The target is a DUF1828 domain-containing protein from Chitinilyticum, possibly just one domain of it.

Target sequence: MHNDIELIFSPLQQKYTENDQTVEVCIYRLPDSGWTLEVVDQYNNSTIFDGEFESDQDAFDLFLSEIREQGIESFIGLAPGVVVH

Starting design, a 78-residue minibinder: QKRYERLGYNFDKLDLSQLGLSDDNLEKILEIIVEEVKKYKGRMNMRALLNKLAKEFGLSEKQQQMIKAVMVFIIQQQ

This is the structural model for those sequences.
Amino acid sequence: MHNDIELIFSPLQQKYTENDQTVEVCIYRLPDSGWTLEVVDQYNNSTIFDGEFESDQDAFDLFLSEIREQGIESFIGLAPGVVVH
Amino acid sequence: QKRYERLGYNFDKLDLSQLGLSDDNLEKILEIIVEEVKKYKGRMNMRALLNKLAKEFGLSEKQQQMIKAVMVFIIQQQ
């Protein structure tokens, strides 16, 4: 029996705005897998959290925890074309 | 598929034939993905990579969705 190659998206997936900065909170999974948390900034930089979550709510709760502890700015990477040495 | 195990990943759970790609093109795409994932330092521009692959290999929207799923599979296997 083959699994379909497709992502199943959580209804918790949303845009989140704080301090005039917006990130996309992406929560999805493969069939037969746990949930993945991905946070995408305005420059299309992705922070993908290691490991899988048993529920989509657990993934979102971790995102909120990261916001509380580190601020939304922790997800904002460099603009395209900016080089940091 | 045992052909791609030389890249360091086990794809037994995925039916890669669903992508509708030639073996040569699929191998090239997987090599590019693996190389980019190895550079992963907590951040990668997944959308830029997917767009680049779509342009280079003429991927349909459905193929792009499936390739993203393969990218995630590879990332989570590390």

The site takes in the target's N-terminal loop around Ile5 and Leu7, a strand surface bearing Tyr28, Thr36 and Glu38, and the stretch from Asn44 to Glu52. The binder meets it with its loops and its third and fourth helices. All structures and binding changes here come from computer prediction, with nothing measured at the bench. Each round alters the template, the best design so far, and is judged against it. Changed residues are always the binder's, and the partners they touch are the target's.

Round 1 makes A69I and Q76L in helix 4. Ala69 rests against Ile5, Glu6 and Leu7, while Gln76 hydrogen-bonds to Thr36 and the Gly51 backbone and leans on Glu52. The pair is predicted to destabilize the complex. Ile69 keeps the same neighbours, but Leu76 hardly reaches its own, and the binder's Gln18 and Lys68 lose packing with the target's N-terminal loop. Crowding at 69 or lost hydrogen bonds at 76 could be responsible.

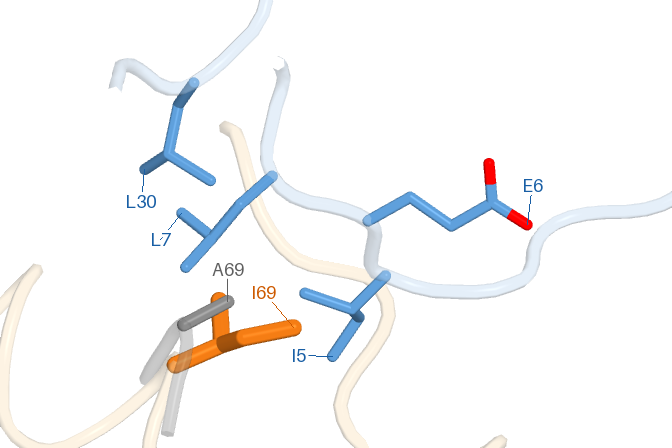
A69I beside target Ile5, Glu6, Leu7 and Leu30, with the old side chain gray, the new one orange and target residues blue. Here and below, any dashes link polar atoms that lie close in one sampled model; some don't hold up in repeat predictions, and the text doesn't count them.

Round 2 tries D15Q and L19R, where Asp15 lies against His2 and Leu19 only grazes Ile5. The prediction is a less stable complex. Arg19 bonds to the Asn3 backbone and meets Ile5, but Gln15 makes little contact and the binder's Gln18 lets go of Ile5. The new contacts may simply displace better ones.

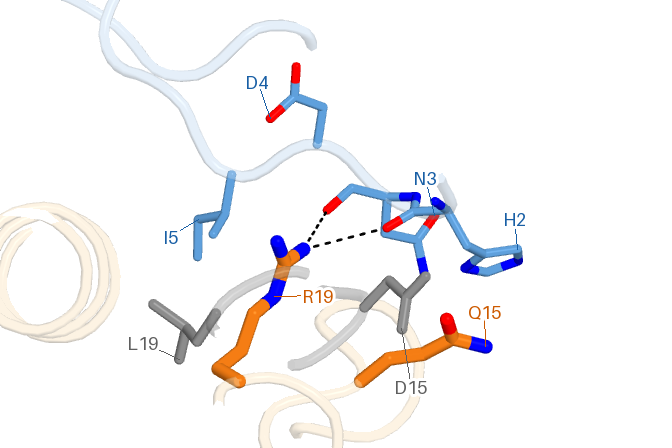
L19R and D15Q near target His2, Asn3, Asp4 and Ile5.

Round 3 combines R43S and I75W. Arg43 hydrogen-bonds to Thr47 and the backbone of Ser74 and Phe75, and Ile75 sits against Ile48. These changes are predicted to stabilize the complex, and both enter the template. Ser43 has no lasting partner, whereas Trp75 spreads across Ile48, Phe49 and Asp50, and the binder's Lys41 gains a salt bridge to Asp50. The broad indole ring plausibly covers more of this surface, though removing the arginine may also contribute.

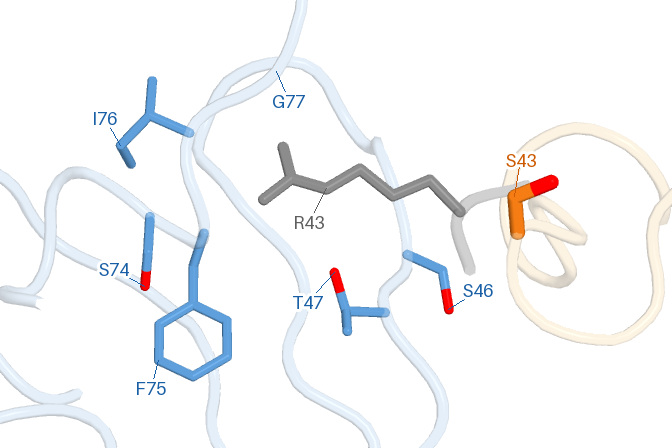
R43S with target Ser46, Thr47, Ser74 and Phe75.

In round 4 the changes are N45Q and K68I. The binder's Asn45 hydrogen-bonds to the target's Asn45 and Asn44 backbone, while Lys68 lies along Leu7 and Tyr28 and forms a salt bridge with Glu38. Together they are predicted to destabilize the complex severely. Gln45 loses its hold, and Ile68 retains only Leu7. Isoleucine offers the acidic Glu38 no countercharge, a likely part of the cost.

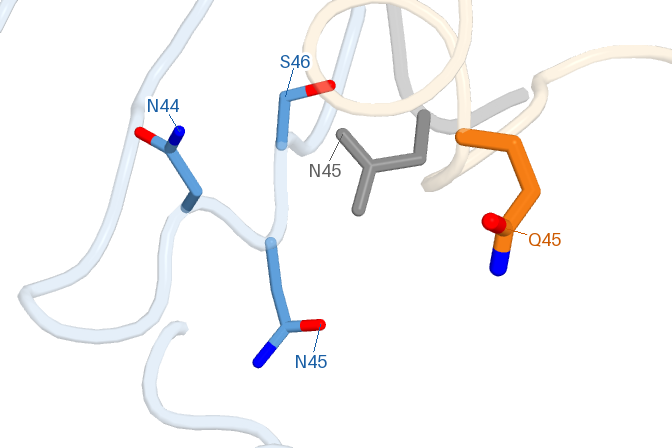
N45Q next to target Asn44, Asn45 and Ser46.

Round 5 tests K13E and L14F. Lys13 pairs backbone to backbone with Asn3, and Leu14 just brushes His2 and Ile5. Predicted stability is about unchanged, so the template stays. Phe14 now meets Ile5, while Glu13 keeps the backbone bond but brings a negative charge near Asp32. A small gain and a small penalty may cancel.

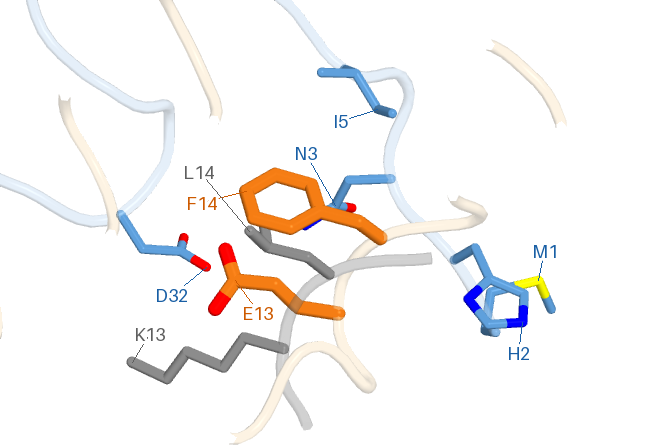
K13E and L14F near target His2, Asn3, Ile5 and Asp32.

Round 6 brings R47Q and Q76R. Arg47 forms a salt bridge with Glu24 and lies against Val40 and Asn44, and Gln76 hydrogen-bonds to Thr36 and Glu52. This combination is predicted to destabilize the complex. Gln47 keeps the packing without the salt bridge, and Arg76 gains a salt bridge to Glu52 while still bonding to Thr36. The binder's Lys41 parts from Asp50, but the contacts do not single out a cause.

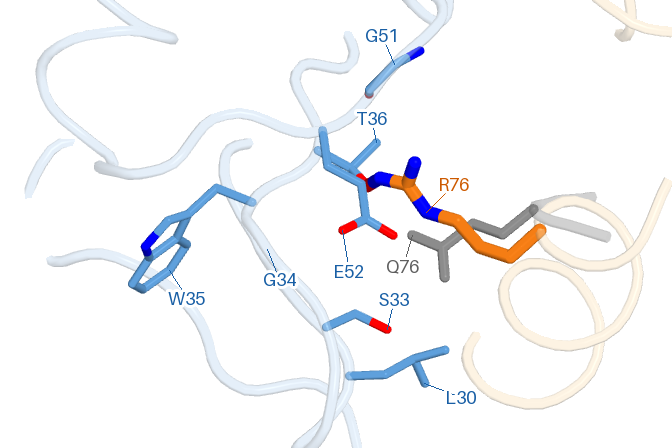
Q76R among target Thr36, Gly51 and Glu52.

Round 7 pairs K68R with Q76A, replacing the lysine that touches Leu7, Tyr28 and Glu38 and the glutamine bonded to Thr36 and Glu52. A large destabilization is predicted. Arg68 still pairs with Glu38 but trades Tyr28 for Phe9, and Ala76 is too short for the old bonds. Keeping a positive charge at 68 is apparently not enough in this pairing.

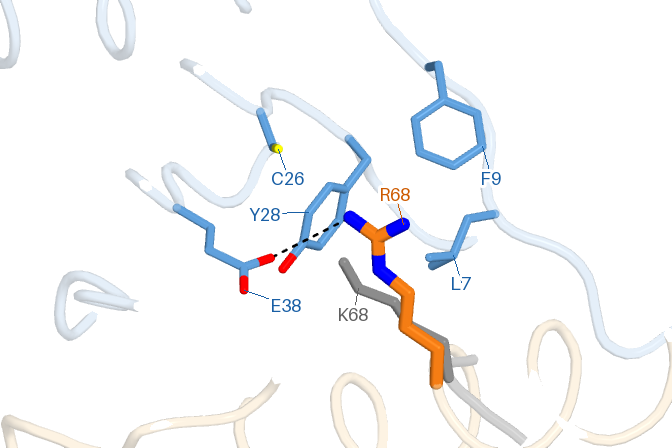
K68R with target Leu7, Phe9, Tyr28 and Glu38.

Round 8 introduces L14R and R47W. Leu14 sits at the fringe of His2 and Ile5, and Arg47 reaches Glu24, Val40 and Asn44. The modelled complex is strongly destabilized. Arg14 finds no regular partner, Trp47 touches only Asn44, and the binder's Gln18 comes off Ile5. A bulky ring may fit poorly at 47, or the new charge at 14 may disturb the binder's loop.

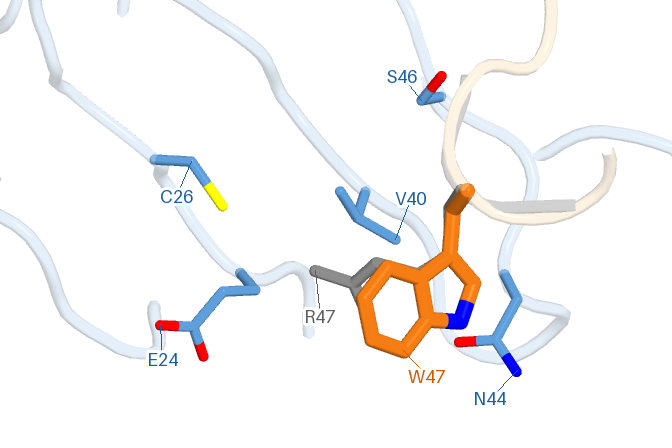
R47W near target Glu24, Val40, Asn44 and Ser46.

Round 9 makes Q18H and N45Q. Gln18 touches Ile5 and bonds to its backbone, and the binder's Asn45 bonds to the target's Asn44 and Asn45. Stability is predicted to hold roughly level, and the template is kept. His18 loses contact, but the binder's Leu19 takes over at Ile5, and Gln45 bonds to the Ser46 backbone. Since N45Q is tolerated here, K68I becomes the likelier cause of the loss in round 4.

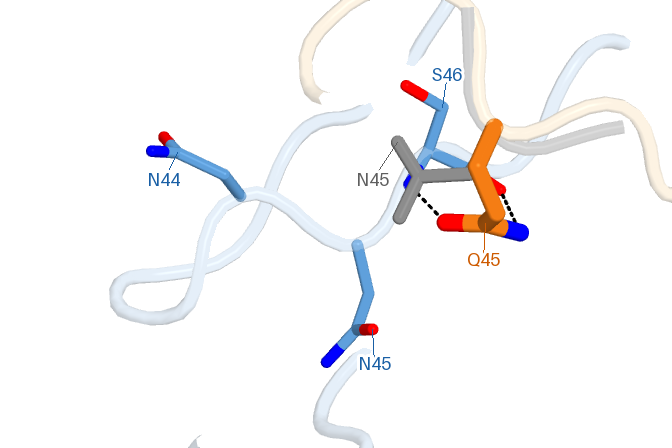
N45Q alongside target Asn44, Asn45 and Ser46.

Round 10 applies D15K and L16D, where Asp15 meets His2 and Leu16 skims Ile5. The changes are predicted to destabilize the complex. Neither new residue settles against the target, and the binder's Gln18 again leaves Ile5. Rearranging the charges probably shifts this binder loop.

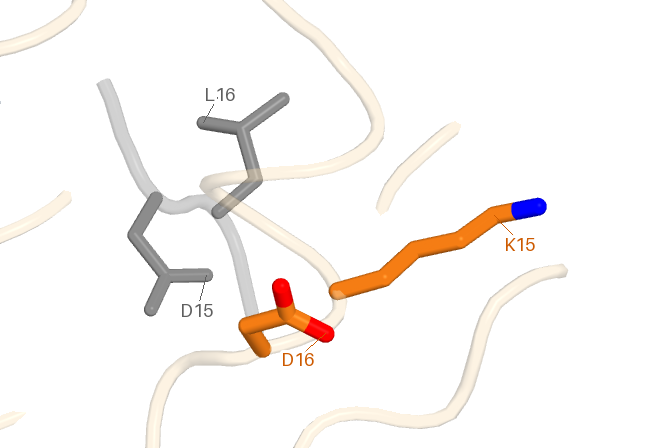
D15K and L16D, with the old binder laid onto the new pose and no target residue close enough to be drawn.

Round 11 takes N45D and K68R. The binder's Asn45 bonds to the target's Asn44 and Asn45, and Lys68 spans Leu7, Tyr28 and Glu38. The complex comes out less stable in the prediction. Asp45 scarcely reaches Asn44, and Arg68 lies against Leu7 and Phe9 with no salt bridge. Aspartate lacks the amide's hydrogen-bond donor, and arginine has now missed Tyr28 twice, so either may contribute.

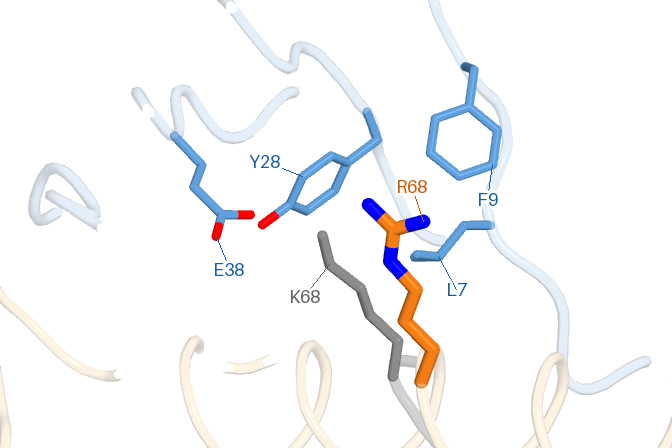
K68R beside target Leu7, Phe9, Tyr28 and Glu38.

Round 12 makes R47Q and A48G in helix 3. Arg47 contacts Glu24, Val40 and Asn44, while Ala48 is only marginally near Asn44. The pair is predicted to stabilize the complex greatly and is carried into the template. Gln47 lies along the target's Asn44, Asn45 and Ser46, with a backbone bond to Ser46, while Gly48 itself makes little contact. Nearby, the binder's Gly42 and Met44 form backbone-to-backbone bonds with Asp50 and Ile48. The smaller residues seem to let the binder's main chain settle along the target's strand. R47Q gave no such gain alongside Q76R, so it may depend on the glycine.

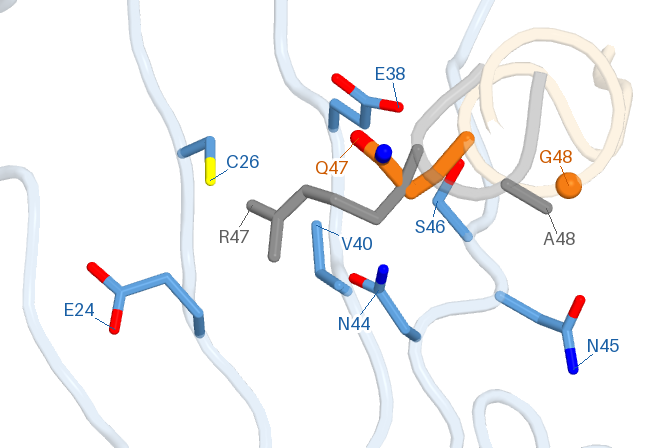
R47Q and A48G with target Glu24, Val40, Asn44, Asn45 and Ser46.

Round 13 tries Q47R and K52R. Gln47 runs along the target's Asn44 to Ser46, and Lys52 has no consistent partner. The prediction is a sharp destabilization. Arg47 touches Val40 and Asn44 without regaining Glu24, the binder's Asn51 loses a bond to Asn44, and Arg52 stays out of contact. This points to glutamine mattering at 47, though the second change prevents certainty.

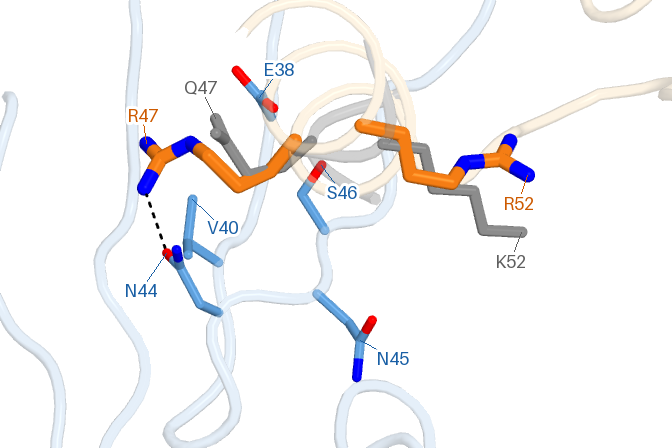
Q47R and K52R near target Val40, Asn44, Asn45 and Ser46.

Round 14 combines M44F and Q47H. Met44 pairs through its backbone with Ile48, and Gln47 lines the target's Asn44 to Ser46. These are predicted to destabilize the complex heavily. Phe44 touches Ile48 but drops the backbone bond, His47 shifts toward Val40, and the binder's Gly42 separates from Asp50. The rings may push the two main chains apart.

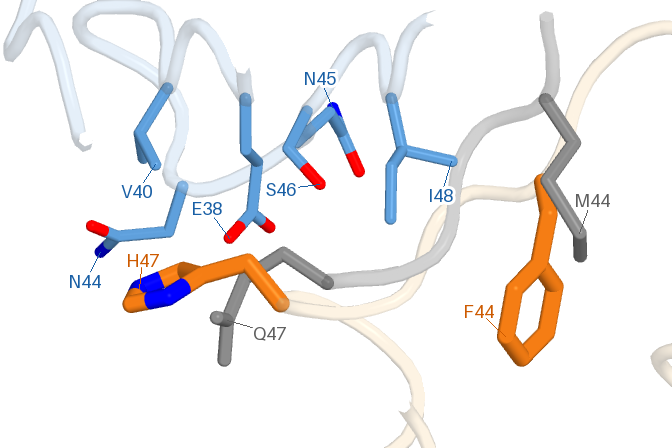
Q47H and M44F with target Val40, Asn44, Ser46 and Ile48.

Round 15 tests V70I and Q76L. Val70 rests on Ile5, and Gln76 bonds to Thr36 and leans on Glu52. No appreciable change in stability is predicted, and the template stands. Ile70 and Leu76 preserve the packing, and only the Thr36 bond goes. That bond looks dispensable here, which casts some suspicion on A69I in round 1.

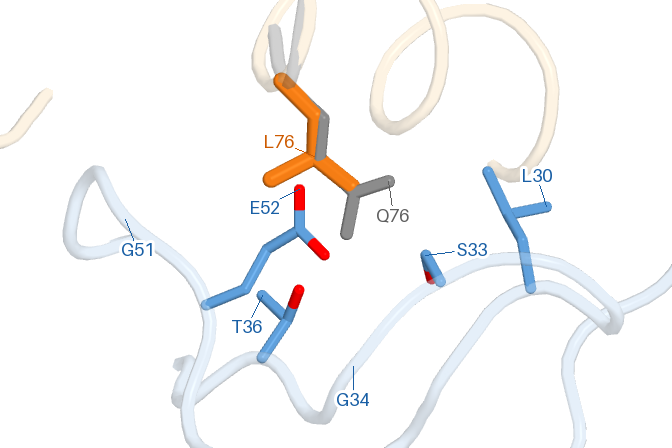
Q76L among target Leu30, Thr36, Gly51 and Glu52.

Round 16 makes N45S and K68S. The binder's Asn45 bonds to the target's Asn45 and Ser46 backbone, and Lys68 pairs with Glu38. The complex is predicted to be greatly destabilized. Ser45 moves toward Val40 and Asn44, Ser68 only grazes Leu7, and the backbone bonds to Ile48 and Asp50 disappear. The binder appears to slip out of register once these two anchors are shortened.

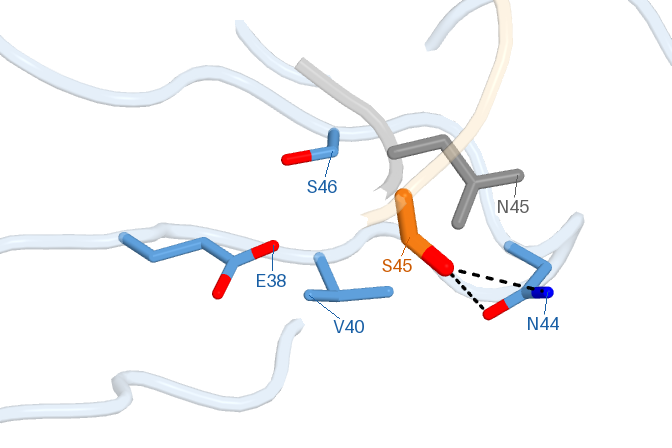
N45S near target Glu38, Val40, Asn44 and Ser46, with the old binder laid onto the new pose.

Round 17 introduces Q47N and K68D, replacing the glutamine along the target's Asn44 to Ser46 and the lysine paired with Glu38. A large destabilization is predicted. Asn47 bonds to Asn44 and Ser46 but covers less of the strand, and the binder's Asn51 loses its bonds to Asn44. Asp68 makes no salt bridge and would be expected to repel Glu38.

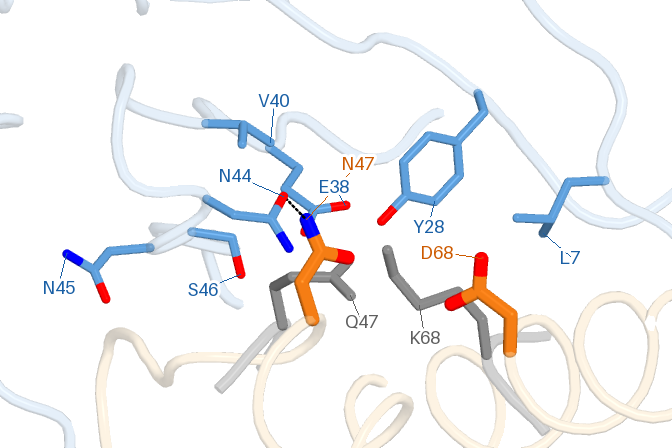
Q47N and K68D with target Leu7, Glu38, Asn44 and Ser46.

The best design overall is the template from round 12, carrying R43S, R47Q, A48G and I75W. Its modelled interface is confident, and it is predicted to form a far more stable complex than the starting design.

Final design: QKRYERLGYNFDKLDLSQLGLSDDNLEKILEIIVEEVKKYKGSMNMQGLLNKLAKEFGLSEKQQQMIKAVMVFIWQQQ

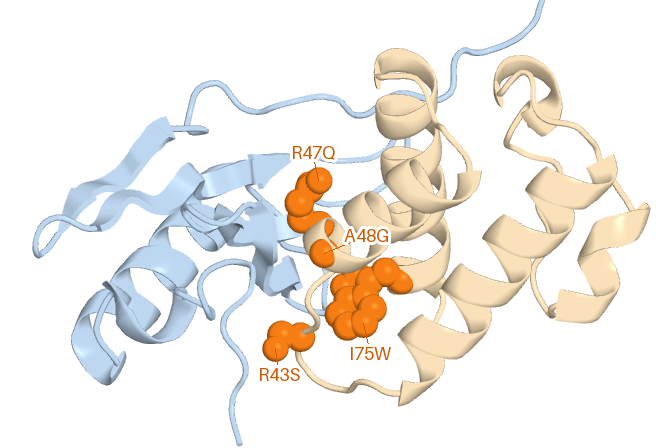
The whole final complex, with the target pale blue, the binder pale orange and side chains that differ from the start as orange spheres.

The predictions favor a binder whose main chain follows the target's Ser46 to Asp50, with hydrogen bonds from the backbone of binder positions 42, 44, 46 and 47. The preferred arrangement has glutamine at 47 together with glycine at 48, and amide side chains at 45 and 51 facing the target's two asparagines. In helix 4, they favor tryptophan at 75 over the target's Ile48 to Asp50, accompanied by serine at loop position 43, and lysine at 68 opposite Glu38. The binder's nonpolar Met66, Ala69, Val70, Val72 and Phe73 cover the target's Ile5, Leu7, Tyr28 and Leu30, while position 76 can tolerate leucine in place of glutamine.

Changes were always made in pairs, so individual preferences remain inferences. With that caveat, the predictions argue against replacing binder Lys68, even with arginine, and against rings at 44 or 47, extra bulk at 69, and new charges at 14 to 16 or 19 that loosen the binder's hold on the target's Ile5.